# A nanobody against a Desulfobacter helix-turn-helix regulator

## The starting interface

The starting design is a nanobody that sits against a helix-turn-helix transcriptional regulator from Desulfobacter, using all three CDRs and one framework face. The structures are predicted, and every change in binding is computed from them rather than measured.

Target: MSIKETLSVKLEKEYGPVTFGRALWAYRKGEEMTQTELAQALGISSSSLCDLEKGRTIPTVRRAAKIAKQLGQSEKMWVQLAVQDSFTDAGLNYRISVA

Starting nanobody: QVQLQESGGGLVQAGGSLRLSCAASGSIFSNYLVGWYRQAPGKEREFVAGIYFPGMTAYADSVKGRFTISRDNAKNTVYLQMNSLKPEDTAVYYCAVTDYDSAGRRLFGDGGPDYWGQGTQVTVSS

The two are predicted to dock like this:
């Protein structure tokens, strides 16, 4: 089966490379939640959530896995985002994946 | 395993509207990229619209402003509202998902969908 362009490619064009913070923001917006509401659901302060969403704080692997579990989401996806963010923040142009 | 069932296709006059539904069984859509693709006779299958989180959507240029994708996680269903239909929209429409629990999967920029529906015919007469 031949496909010229996939959803994944289109989303990257629309939003740029997806970061942990952008994905978290998008989750919250899609669930129609305020930052206060999501922060409460995650057991963190609203300012900590804002830092995560804006990319000012990159979560550790443990924190990313915990957030994914709390959201009912794939640990592989959210951990991969956090690790990729860490590489990007360090100026390293490696593409990583979680097996 | 995800099983996908499209519905809502049919014959409609140009300028008309249809709403396609993609219902999943077995798994919850909240972990997937869900997209609509279409294939006209003699053409390659092409991307139409897609959604990851309700706030992250993308559309093919040819359908922007006319088509709207949405999801209802409680019903495990994704919808494609198609307005102002044109004869050029005639195709078999497929629902497809990308499962990020698969090993080695990048979130974006890699590969195509993991699971496909059977397709639903949309025919727009002039």
């Amino acid at each position: 089966m031949s496909i010229k362009e996939t959803l994944s490619v289109k989303l990257e064009k629309e939003y740029g490379p997806v970061t942990f913070g952008r994905a978290l923001w998008a989750y919250r917006k899609g669930e129609e939640m305020t930052q206060t509401e999501l922060a409460q659901a995650l057991g963190i302060s609203s300012s900590s959530l804002c830092d995560l969403e804006k990319g000012r704080t990159i979560p550790t692997v443990r924190r990313a896995a915990k957030i994914a579990k709390q959201l009912g989401q794939s640990e592989k996806m959210w951990v991969q985002l956090a690790v990729q963010d860490s590489f990007t923040d360090a100026g390293l142009n490696y593409r990583i994946s979680v097996a | 395993q995800v099983q996908l069932q499209e519905s809502g296709g049919g014959l409609v006059q140009a300028g008309g509207s249809l709403r396609l539904s993609c219902a999943a069984s077995g798994s919850i859509f909240s972990n997937y990229l869900v997209g609509w693709y279409r294939q006209a006779p003699g053409k390659e299958r092409e991307f139409v619209a897609g959604i990851y989180f309700p706030g992250m959507t993308a559309y093919a240029d040819s359908v922007k402003g006319r088509f709207t994708i949405s999801r209802d996680n409680a019903k495990n269903t994704v919808y494609l509202q198609m307005n102002s239909l044109k004869p050029e929209d005639t195709a078999v429409y497929y629902c497809a998902v990308t499962d990020y629990d698969s090993a080695g999967r990048r979130l974006f920029g890699d590969g195509g969908p993991d699971y496909w529906g059977q397709g639903t015919q949309v025919t727009v007469s002039s």

Numbering is sequential along each chain, with no antibody scheme. Framework residues Y37, E44, R45, F47 and W116 hold the target's N-terminal stretch, M1 to K10. CDR2 lies against target Y15 and the helix carrying A23, A26 and Y27. CDR1 meets target L11 and S74, while CDR3 reaches from target E12 and V18 to M77 and R95.

## CDR2 and its neighbours

The F53I/G111Q mutant is a keeper, predicted to bind better, and becomes the current lead. F53 packed against target A23, A26, Y27 and W78. The smaller isoleucine keeps only A23, but binder P54 now reaches Y27, and the Q111 backbone hydrogen-bonds to target S8. Either mutation could be responsible.

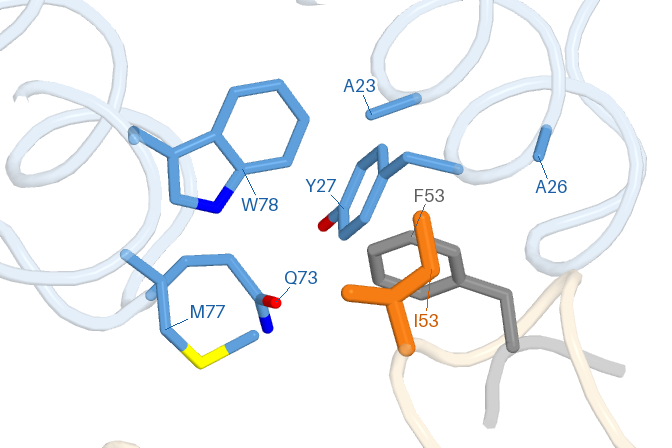
F53I near target A23, A26, Y27 and W78, with the old side chain gray, the new one orange and target residues blue. In every panel, a dashed line is a polar contact in that particular model; some don't hold up in repeat predictions, and the text doesn't count them.

For Y52H/Y100Q, the predicted verdict is an impaired binder. Histidine still packs on target M77, as Y52 did, but glutamine gives up Y100's contacts with target M77 and Q80. A flexible amide is probably a poor substitute for a ring against methionine.

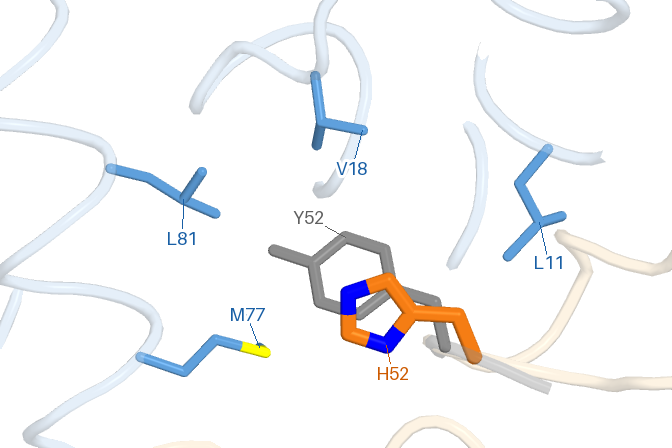
Y52H beside target L11, V18, M77 and L81.

Here I53L/T57S/S102G/R105K lowers predicted binding. L53 and S57 keep their predecessors' contacts, and position 102 hardly reaches the target either way. Lysine loses R105's hydrogen bond to target N93, and binder N31 and Y100 lose some packing, so the cost may be spread out.

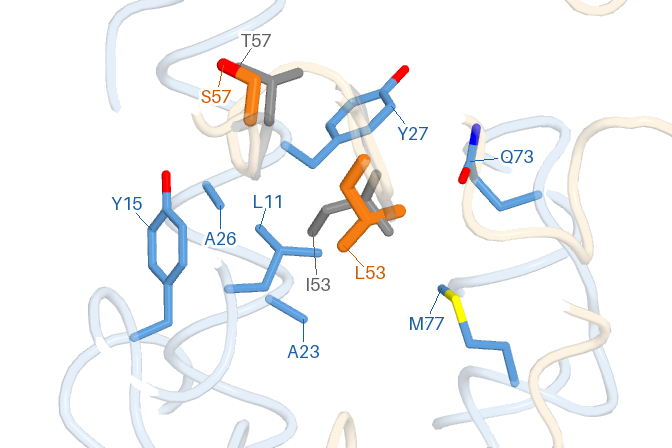
I53L and T57S with target Y15, A23, A26 and Y27.

## Along CDR3

R105P/G112S is modelled to bind better and takes over as the current lead. Proline also gives up the bond to target N93, but it packs on target Q80 and may stiffen the loop. Position 112 still only grazes target T6, while binder D110 gains packing on target V9.

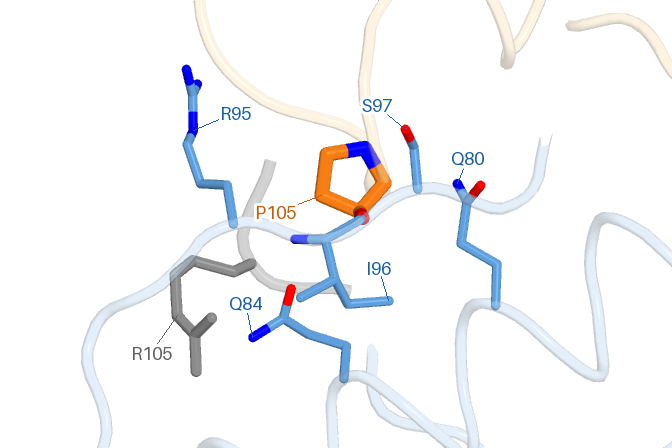
R105P near target Q80, Q84 and R95, with the old binder laid onto the new pose.

G104K/G109A comes out as a weaker binder in the prediction. Lysine merely brushes target R95, a like charge. Alanine loses the backbone hydrogen bonds from G109 to target S8 and E12, and its methyl group offers little in return.

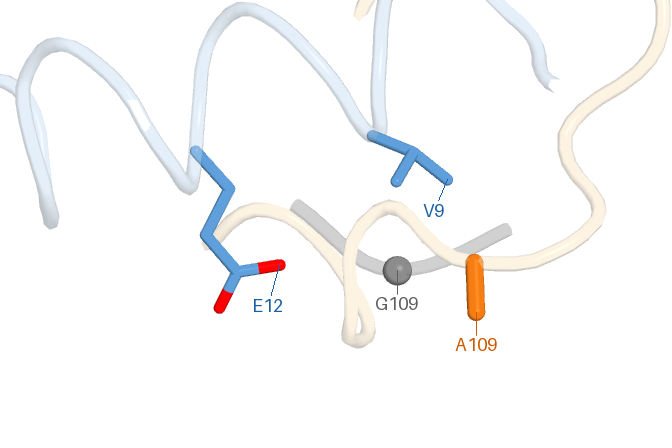
G109A beside target V9 and E12.

With S30L/D101N/L107Y/G109E, predicted binding rises, and this becomes the current lead. E109 also gives up glycine's backbone bonds, but forms a salt bridge with target R95. Y107 leaves target V18 to pack on P17 and R95, and binder R106 now pairs with the V18 backbone. N101 trades a salt bridge with target K76 for a hydrogen bond to the V98 backbone, and L30 packs on target S74. The acid and ring both suit an arginine, though no mutation is tested alone.

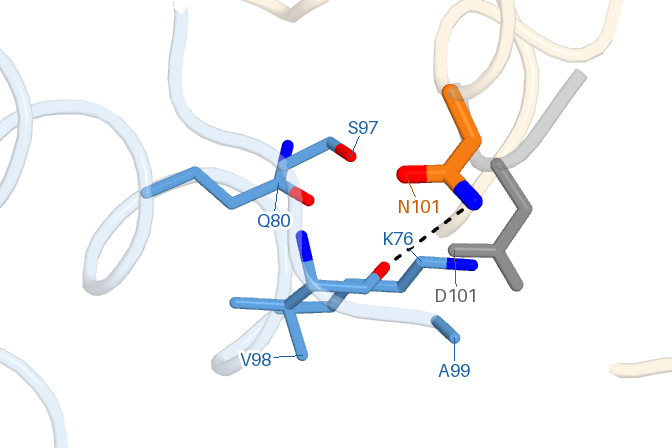
D101N among target K76, Q80, S97 and V98.

V34P/T57N/Y59G/F108Y brings no real predicted gain or loss, so the lead stays. Y108 hydrogen-bonds to target E12 but loses phenylalanine's packing on S8, L11 and V18. N57 keeps the backbone bond to target Y15, and positions 34 and 59 were marginal already. The pose shifts, and new packing by binder Y52 and P54 may offset the losses.

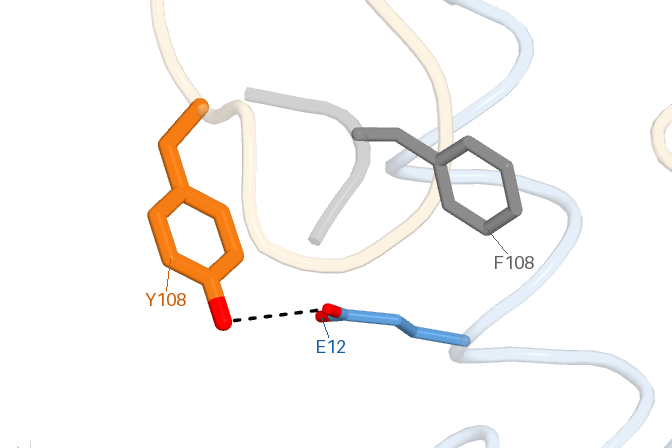
F108Y beside target E12, with the old binder laid onto the new pose.

The computed verdict on T57W/R106T is an equivalent binder, and it is not carried forward. Threonine loses R106's salt bridge with target D85 but retains the backbone pairing with V18 and packing on P17 and Q84. Tryptophan keeps the bond to target Y15 and adds packing on G30, perhaps compensating.

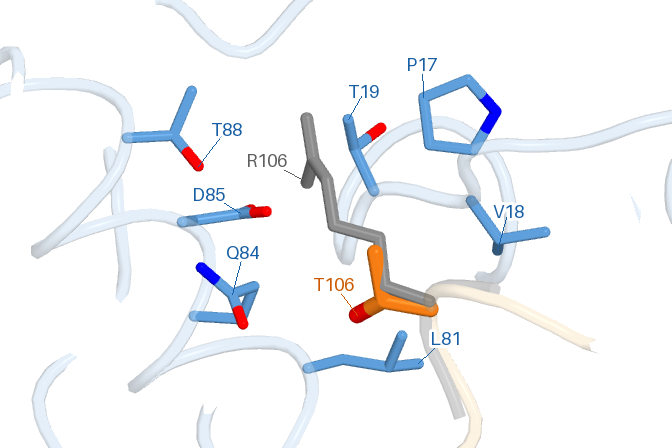
R106T near target P17, V18, Q84 and D85.

## The faces around target M77 and V18

Here Y52R/Y100N sharply lowers predicted binding. Both tyrosines packed on target M77, and Y100 also hydrogen-bonded to its backbone. Arginine moves to target V18, asparagine finds no stable partner, and the pose shifts. Polar side chains seem ill suited to this hydrophobic patch.

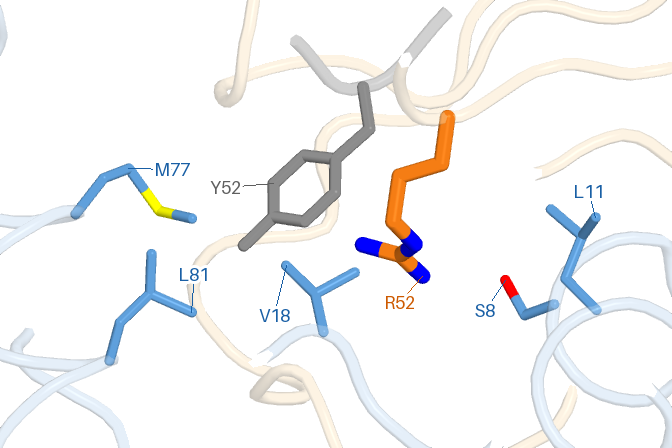
Y52R with target L11, V18, M77 and L81.

R106T/P113Y is one to drop, with much weaker modelled binding. This time threonine packs on target R95, and the V18 pairing goes along with the D85 salt bridge. Y113 makes no lasting contact where proline grazed target I3 and T6, and binder Y37 loses its hold on target I3 and L7. Since R106T was tolerated alongside T57W, I suspect P113Y, though the tryptophan may have masked a cost.

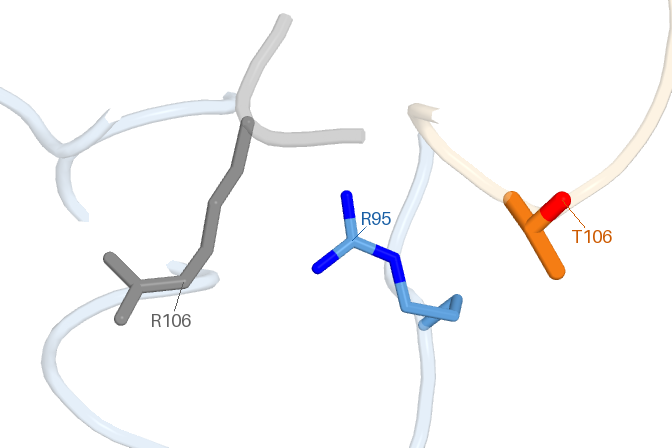
R106T beside target R95, with the old binder laid onto the new pose.

For L30E/Y100F, the prediction is an impaired binder. Glutamate still packs on target S74. Phenylalanine packs on target M77 and Q80 but loses the hydrogen bond to the M77 backbone, and binder G55 loses its bond to target A26. The tyrosine hydroxyl may matter, or the new charge may be unwelcome.

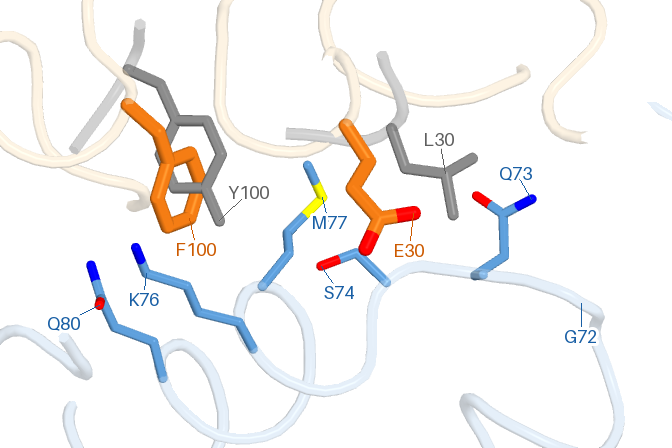
Y100F and L30E near target S74, K76, M77 and Q80.

With A58N/R106N, computed binding falls steeply. N58 packs on target K10 and hydrogen-bonds to E14, where alanine made only light contact. N106, however, merely skims the surface arginine held, losing both the V18 pairing and the D85 salt bridge. That seems the likelier cause.

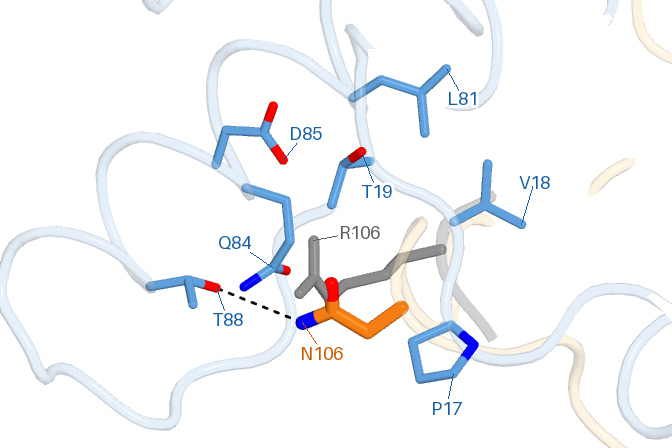
R106N near target P17, V18, Q84 and D85.

## The loops and the target's first helix

V34K/P54M/Y107L/E109Q is predicted to bind far worse, and no reliable pose emerges. In the lead, P54 rests on target Y27, G30 and E31, Y107 and E109 engage target R95, and V34 lies near target L7. Removing the ring and the acid together could release R95, but there are no contacts to check that against.

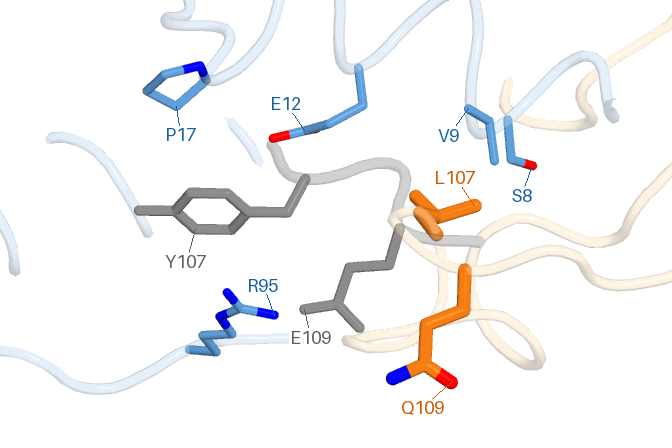
Y107L and E109Q near target P17 and R95, with the mutant laid onto the earlier design's pose.

The modelled verdict on A58H/Y107D is a badly impaired binder. Aspartate loses tyrosine's packing on target P17 and R95 and gains no salt bridge. Histidine packs on target K10, but the pose shifts and binder L33, Y37 and E44 lose contacts. Both larger residues tried at 58 accompany losses at L33 and Y37, which suggests limited room.

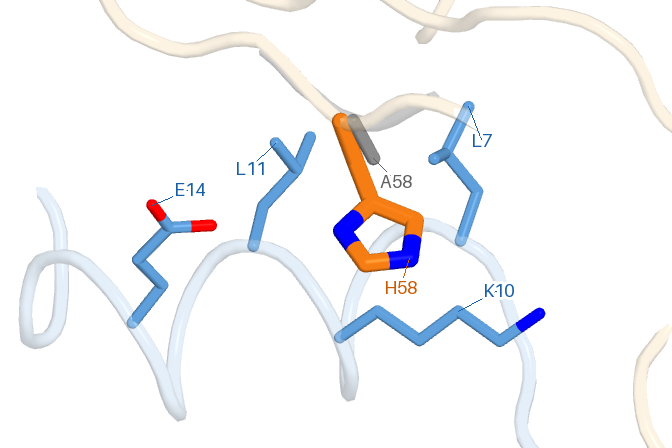
A58H among target L7, K10, L11 and E14, with the old binder laid onto the new pose.

Here N101H/D110W keeps predicted binding about steady, leaving the lead unchanged. Histidine loses the bond to the target's V98 backbone. Tryptophan replaces D110's hydrogen bond to target T6 with packing there, keeps V9, and bonds to the backbone of I3 and K4. The changes may roughly cancel.

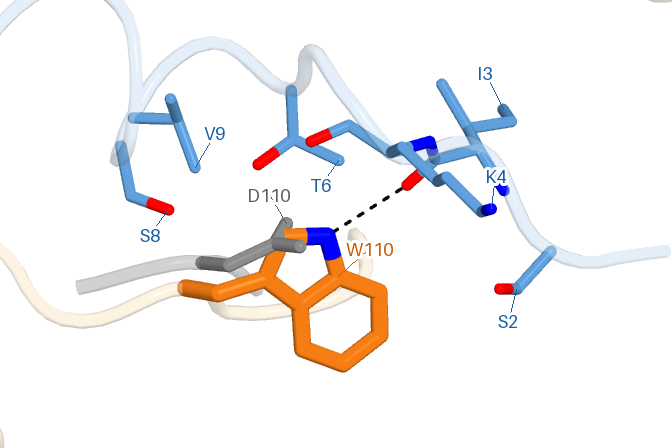
D110W beside target I3, K4, T6 and V9.

L33I/I53L/P54N/Y100N is expected to bind much worse and yields no trustworthy pose. It alters the residues that packed on target L11, A23, Y27 and M77 all at once, so I cannot single one out.

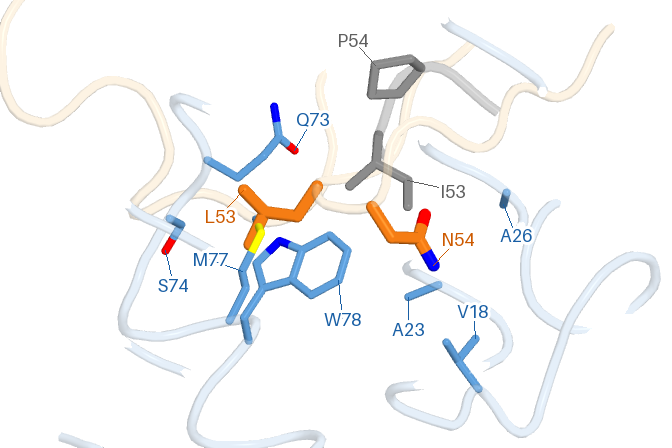
P54N and I53L near target A23, A26 and M77, with the mutant laid onto the earlier design's pose.

For V34S/I53F, the prediction is a far weaker binder. Serine, like valine, only grazes target L7. The restored phenylalanine packs on target A23, A26 and M77, but binder Y52 loses M77 and P54 loses target Y27 and E31. The ring may crowd its neighbours. Serine could also destabilize the nanobody core, which these contacts would not show.

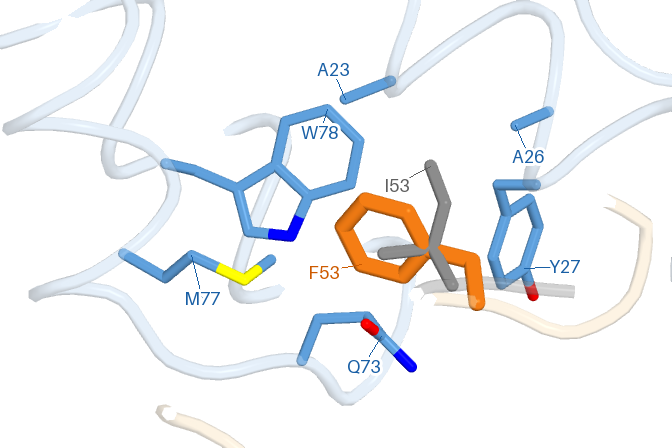
I53F with target A23, A26, Y27 and M77.

## What the target wants

The best design carries S30L/F53I/D101N/R105P/L107Y/G109E/G111Q/G112S. It is predicted to bind far better than the start, with moderate confidence in the modelled interface.

Final nanobody: QVQLQESGGGLVQAGGSLRLSCAASGSIFLNYLVGWYRQAPGKEREFVAGIYIPGMTAYADSVKGRFTISRDNAKNTVYLQMNSLKPEDTAVYYCAVTDYNSAGPRYFEDQSPDYWGQGTQVTVSS

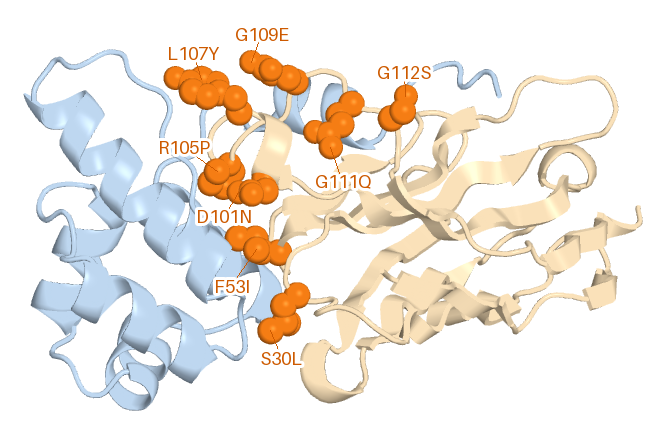
The final complex, with the target pale blue, the binder pale orange and side chains that differ from the start as orange spheres.

Every mutant combines mutations, so preferences at single positions are inferences. The predictions favor tyrosines at binder positions 52 and 100 against target M77, and a compact isoleucine and proline at 53 and 54 against the target's A23 helix. In CDR3 they favor proline at 105 on target Q80, a residue at 106 that preserves backbone pairing with target V18, and an aromatic at 107 with an acid at 109 around target R95. Binder Y37, E44, R45, F47 and W116, never mutated, continue to hold the target's N-terminal stretch.

Positions 57, 101, 108 and 110 appear more forgiving. The predictions argue against replacing the rings at 100 or 107 with small polar side chains, enlarging 58, or adding an aromatic at 53 or 113. New contacts seem to be worth little when they cost neighbouring residues theirs.